# Fitting a nanobody to a DUF7684 protein

How can a binder cover greasy side chains when they lie among acidic groups that prefer to stay in water? That was the problem at this site on a DUF7684 domain-containing protein from Cytophagales, where aromatic rings, carboxylates and the backbone of a strand sit close together. All structures here were computer models, and every effect on binding was predicted from them rather than measured.

Target: MEGIINNRLVKLVEYSTENNWSDQLPNKDWLCILVANDMPRRYIDEVISKIIAKDVGYVCAIGNQAELAHDLVDEEISFRYAEIEKTYLPNHTIVTTWHNDYEDGIWFALLAADSEEFKIKEVVIFAMIDGHETKRVKACLEKKKMKSQI

Starting nanobody: QVQLQESGGGLVQPGGSLRLSCAASGFTVKSYSMGWFRQAPGKEREFVAASDSYRGRTNYADSVKGRFTISTDNAKNTVYLQMNSLNSGDTAVYYCAASEAHSSYLDSAGLYHYWGQGTQVTVSS

Predicted complex (target, then binder):
């Protein structure tokens, strides 16, 4: 499940209301692949708040809520930037993308995404999806591992 | 599979106009983010213009706003860069770029994975 692809440490973290998944997140030099299907907005808002607090540098959204999740990240960044009261916002740009296809989005995040402000050292696949869709994501990841070993 | 082929470059006088074309294959330009970048001798590649036809968004570098227009022809799967009021600062190799990613950051070269070979534009006095 986890491994090194394109010199990036890859982890999968699953959303849960029953554990402190945010402790599994990096705190610098990382990209989040946010995978969201049919989630209530309040859970997406929670995840966005916590990944920003962990200095996420790049967010690639996939799943049937990809566009919504992308827009919510951009809206939260814009809100915090304009806010008079201090809410933490990293000094670096948080680049956001969304993708219509799991395989394309995972490929982009692992192999194509790049930042001028930091080197992407870790990629977290953050799963807000059911077990069937998690299996699809893992299958895409295994394809990329096999290609990288050739 | 994905290929981008630029054309329409050439020599033009200051104040003149050119239209660059980027013919795409292996994907539908309507579904992708499309950009134009340029690189002058001895300089780093810089952003010129980009569009995301899916959302109807465009972005332009400040140096070309009001003079350049990016557009698409979905039937021909082609992206254009109309360049008006050209000056010597516009002399460069112009590159077409494409990405399946959608983003508010269309001006970031790191967004784009696919690149054409470039077409030379020369503005001579």
């Amino acid at each position: 499940m986890e491994g090194i692809i394109n010199n990036r440490l890859v982890k999968l973290v699953e959303y849960s209301t029953e554990n402190n998944w945010s402790d599994q997140l990096p705190n610098k030099d990382w990209l989040c692949i946010l995978v969201a299907n049919d989630m209530p907005r309040r859970y997406i808002d929670e995840v966005i708040s916590k990944i920003i607090a962990k200095d996420v540098g790049y967010v690639c959204a996939i799943g049937n809520q990809a566009e919504l999740a992308h827009d919510l990240v951009d809206e939260e960044i814009s809100f915090r930037y304009a806010e008079i009261e201090k809410t933490y916002l990293p000094n670096h740009t948080i680049v956001t993308t969304w993708h219509n296809d799991y395989e394309d989005g995972i490929w982009f995040a692992l192999l194509a995404a790049d930042s001028e402000e930091f080197k992407i050292k870790e990629v977290v696949i953050f799963a807000m999806i059911d077990g069937h869709e998690t299996k699809r994501v893992k299958a895409c990841l295994e394809k990329k591992k096999m290609k990288s070993q050739i | 599979q994905v290929q981008l082929q630029e054309s329409g470059g050439g020599l033009v006088q200051p104040g003149g106009s050119l239209r660059l074309s980027c013919a795409a294959s292996g994907f539908t330009v309507k579904s992708y983010s499309m950009g134009w970048f340029r690189q002058a001798p001895g300089k780093e590649r810089e952003f010129v213009a980009a569009s995301d036809s899916y959302r109807g968004r465009t972005n332009y570098a400040d140096s070309v706003k009001g003079r350049f227009t990016i557009s698409t022809d979905n039937a021909k799967n082609t992206v254009y860069l109309q360049m008006n009021s050209l000056n010597s600062g516009d002399t460069a190799v112009y590159y077409c770029a494409a990405s399946e990613a959608h983003s508010s950051y269309l001006d970031s070269a790191g967004l784009y994975h696919y690149w054409g070979q470039g077409t030379q534009v020369t503005v001579s006095s």

Numbering runs sequentially along each chain, not by an antibody scheme. Each variant was made from the current lead, initially the starting nanobody.

## R55E

R55E, in CDR2, was predicted to impair binding. The arginine had rested against target E67 and formed salt bridges with both E67 and D71. Glutamate lost those bridges and put a negative charge beside E67, probably turning attraction into repulsion. R55 stayed.

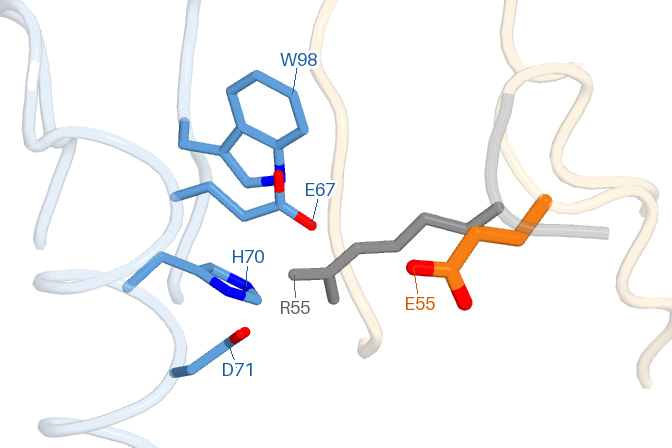
R55E near target E67, H70, D71 and W98, with the old side chain in gray, the new one in orange and target residues in blue. The close-ups each come from a single predicted structure, whose polar contacts are dashed; the text follows the consensus of the predictions, so the two can differ.

## E100Q

E100Q, in CDR3, left predicted binding about the same. The glutamate had hydrogen-bonded to target H99 while lying against the similarly charged D104. Glutamine kept the H99 bond, added one to the D104 backbone and touched target W107. Removing the charge conflict was apparently not enough, and the mutation was not kept.

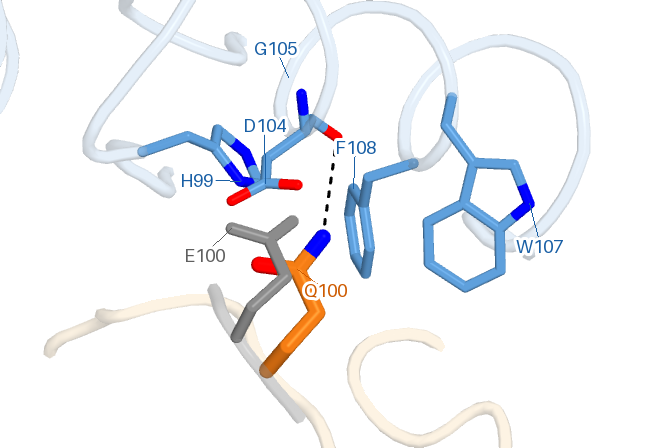
E100Q beside target H99, D104, W107 and F108.

## G110N+L111F

The predicted effect of G110N+L111F was negative. Both original CDR3 residues had only grazed the target, around F108. The variant could not be placed reliably on the target, and this pairing could not show which mutation was responsible. Both were dropped.

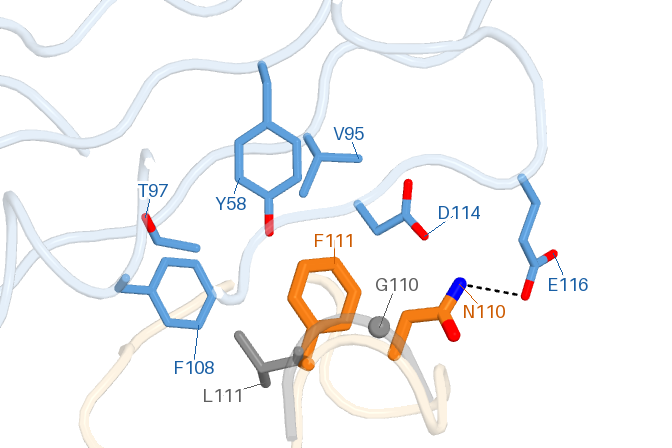
G110N+L111F with target Y58, T97, F108 and D114.

## S103D

S103D brought a large predicted loss. This CDR3 serine had hydrogen-bonded to the backbone of target T96 and nestled against T97. With aspartate, no dependable binding arrangement emerged. A larger, charged group that cannot donate a hydrogen bond plausibly fits badly so close to the strand. Serine was retained.

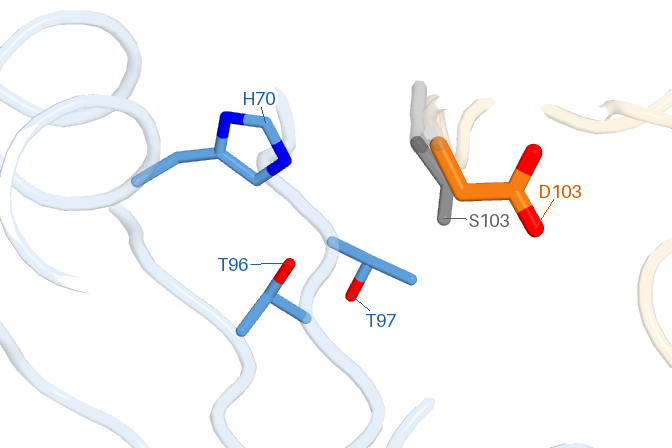
S103D next to target H70, T96 and T97.

## L111S

Predicted binding was far weaker with L111S. The leucine had made only glancing contact with target T97 and F108, yet without it the nanobody's placement became uncertain. Such light contacts did not explain the size of the loss. The current lead was unchanged.

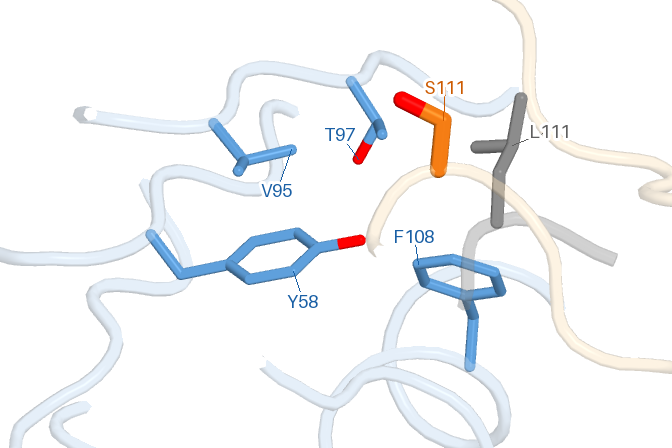
L111S with target Y58, V95, T97 and F108.

## L111W

L111W also made a much poorer predicted binder and was discarded. Leucine's faint contacts again gave way to an unreliable model of the complex. Since a small polar replacement and a large aromatic one both failed, leucine's particular shape may have supported the CDR3 loop.

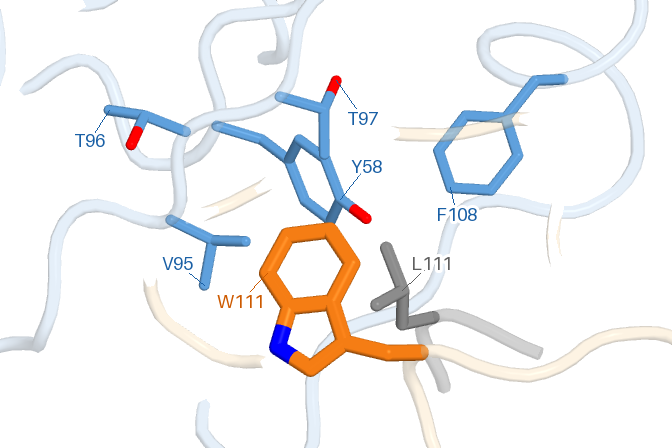
L111W with target Y58, V95, T97 and F108.

## S108L

S108L produced a large predicted gain. Serine at this CDR3 position had no consistent partner, whereas leucine reached target V95 on the strand. Bringing two nonpolar side chains together probably shielded both from water. This variant became the current lead.

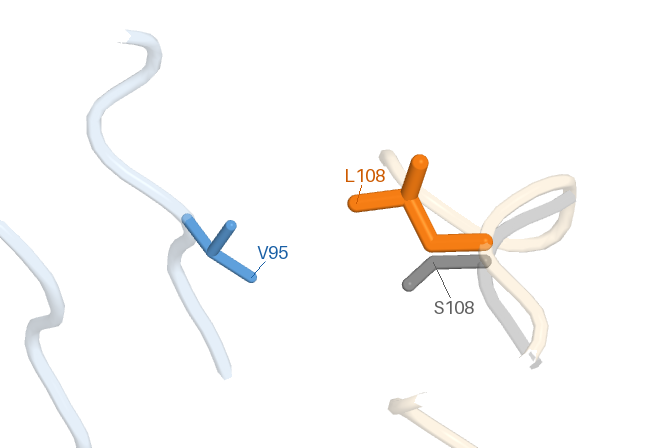
S108L beside target V95.

## E100V+A109R

Together, E100V+A109R in CDR3 were predicted to improve binding. Valine gave up the hydrogen bond to target H99, removed the negative charge near D104 and settled against the target's aromatic W107 and F108. Arginine formed a salt bridge with target E116, where alanine had made no lasting contact. Both changes made chemical sense, but neither was tested alone. The pair was carried forward.

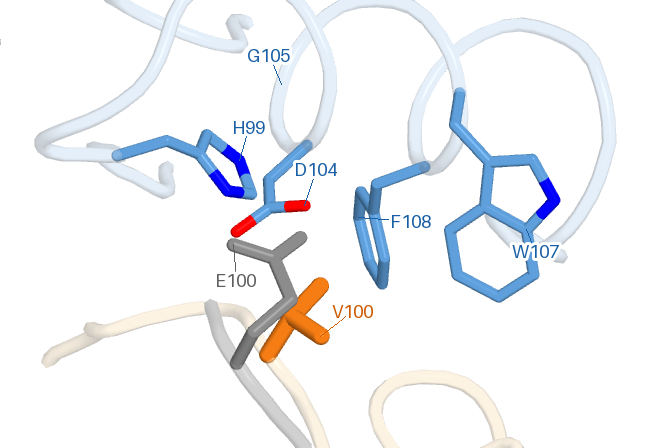
E100V among target H99, D104, W107 and F108.

## G110L

With G110L, predicted binding was stronger. Glycine had merely brushed target Y58, A112, D114 and E116, while leucine lay against the target loop at D114, S115 and E116. Even polar residues offer carbon surface, and leucine probably profited from covering it. The mutation joined the current lead.

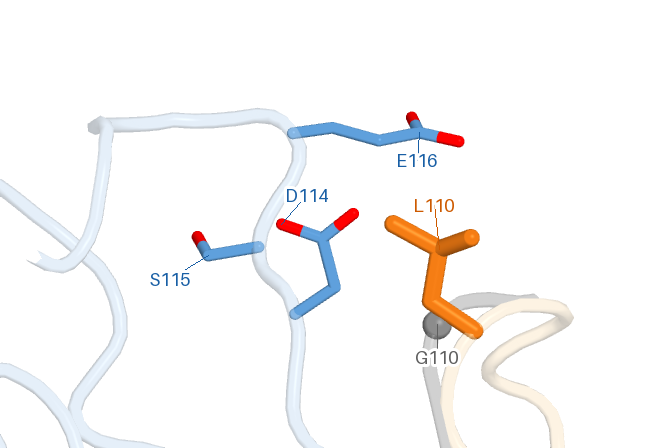
G110L alongside target D114, S115 and E116.

## Y105S

Y105S led to a predicted loss. The CDR3 tyrosine had covered target T93 and V95 and hydrogen-bonded to the backbone of I94. Serine maintained none of this, presumably because it was too short to reach. Tyrosine stayed.

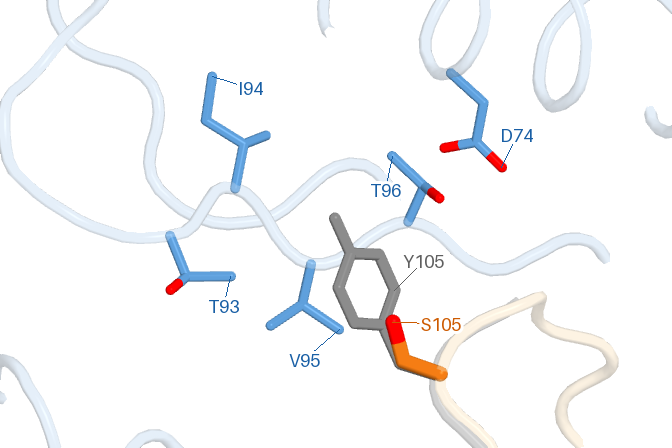
Y105S near target T93, I94 and V95.

## S104G

The predicted effect of S104G was roughly neutral. The CDR3 serine's hydrogen bond to target D74 disappeared, and glycine only skimmed target H70 and T96. That bond seemed to be worth little, perhaps because water could replace it. The current lead kept S104.

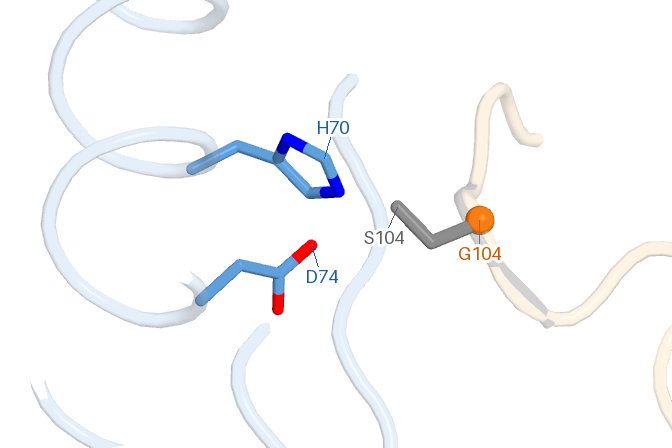
S104G with target H70 and D74.

## S103N

S103N was predicted to impair binding severely. Asparagine preserved the hydrogen bond to the target T96 backbone but lost the contact with T97. Nanobody Y105 also lost its hold on target T93, I94 and V95, suggesting that the extra bulk displaced the loop. Since neutral asparagine failed as aspartate had, size looked like the shared problem. S103 remained.

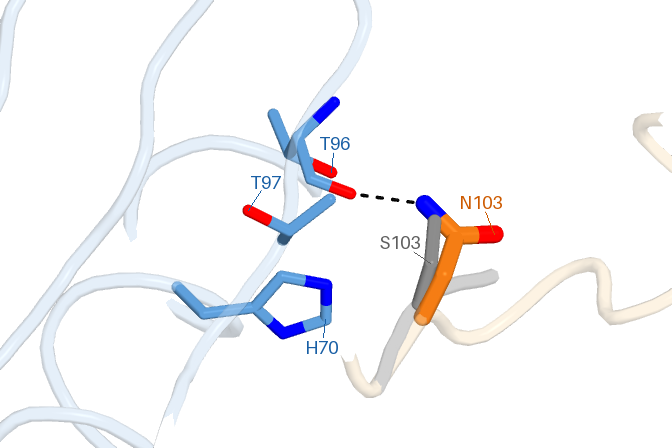
S103N next to target H70, T96 and T97.

## V100I+A101F

V100I+A101F had a strongly negative predicted effect. In CDR3, valine had sat against target W107 and F108, and alanine against target T97 and F108. Enlarging both left no trustworthy model of the complex. Crowding was a plausible cause, although neither mutation could be blamed individually, and neither was kept.

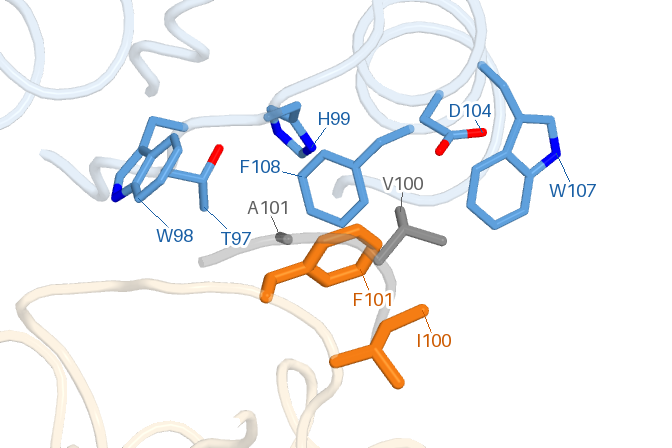
V100I+A101F among target T97, H99, W107 and F108.

## Y54I

Y54I made little difference to predicted binding. Tyrosine and isoleucine at this CDR2 position both leaned on target W98, so the contact apparently did not need an aromatic ring. The current lead retained Y54.

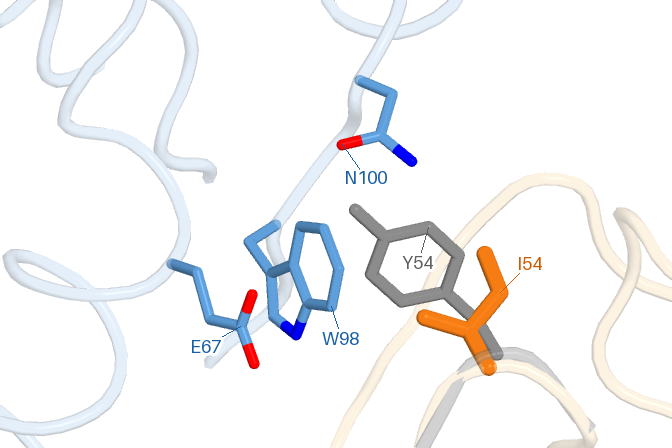
Y54I near target E67, W98 and N100.

## Y114T

Y114T gave a better predicted binder and was adopted. The CDR3 tyrosine had scarcely reached target W107, and threonine made no persistent target contact. Elsewhere, nanobody V100 gained contact with target D104. The smaller residue may have let the loop settle differently, though its own contacts offered no explanation.

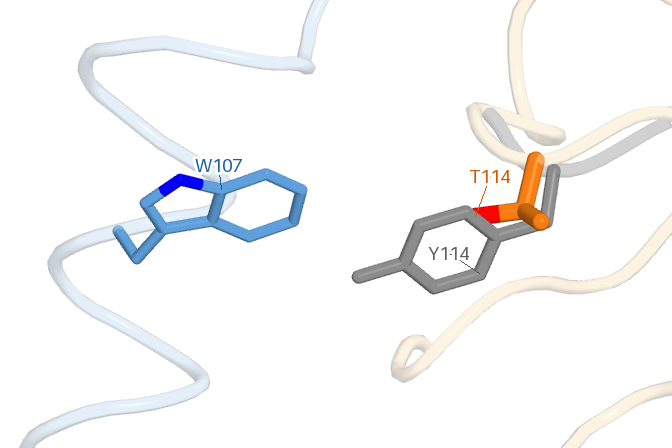
Y114T with target W107.

## E100V+S108L+A109R+G110L+Y114T

The best design combined these five CDR3 mutations. Its predicted binding was far stronger than that of the starting nanobody, and its interface was modelled with confidence.

Final nanobody: QVQLQESGGGLVQPGGSLRLSCAASGFTVKSYSMGWFRQAPGKEREFVAASDSYRGRTNYADSVKGRFTISTDNAKNTVYLQMNSLNSGDTAVYYCAASVAHSSYLDLRLLYHTWGQGTQVTVSS

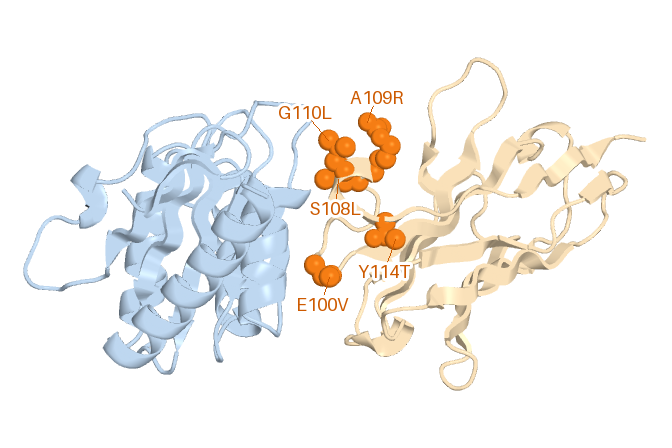
The final complex, with the target in pale blue, the nanobody in pale orange and side chains that differ from the start as orange spheres.

## What this target wants from a binder

The predictions favored a CDR3 fitted closely along the target strand. On the nanobody, that meant a small serine at 103, tyrosine's long reach at 105 and leucine at 108 to cover target V95. Nanobody H102 paired its backbone with target W98, though it was never varied.

Around that core, the preferred binder had leucine at 110, arginine at 55 facing target E67 and D71, and the combination of valine at 100 against the aromatic helix surface with arginine at 109 near target E116. Leucine at 111 and threonine at 114 were favored despite little direct contact, while binder positions 54 and 104 tolerated the substitutions tried.

The predictions argued against an acid at binder position 55, a larger residue at 103, a short one at 105, replacing L111, or enlarging 100 and 101 together.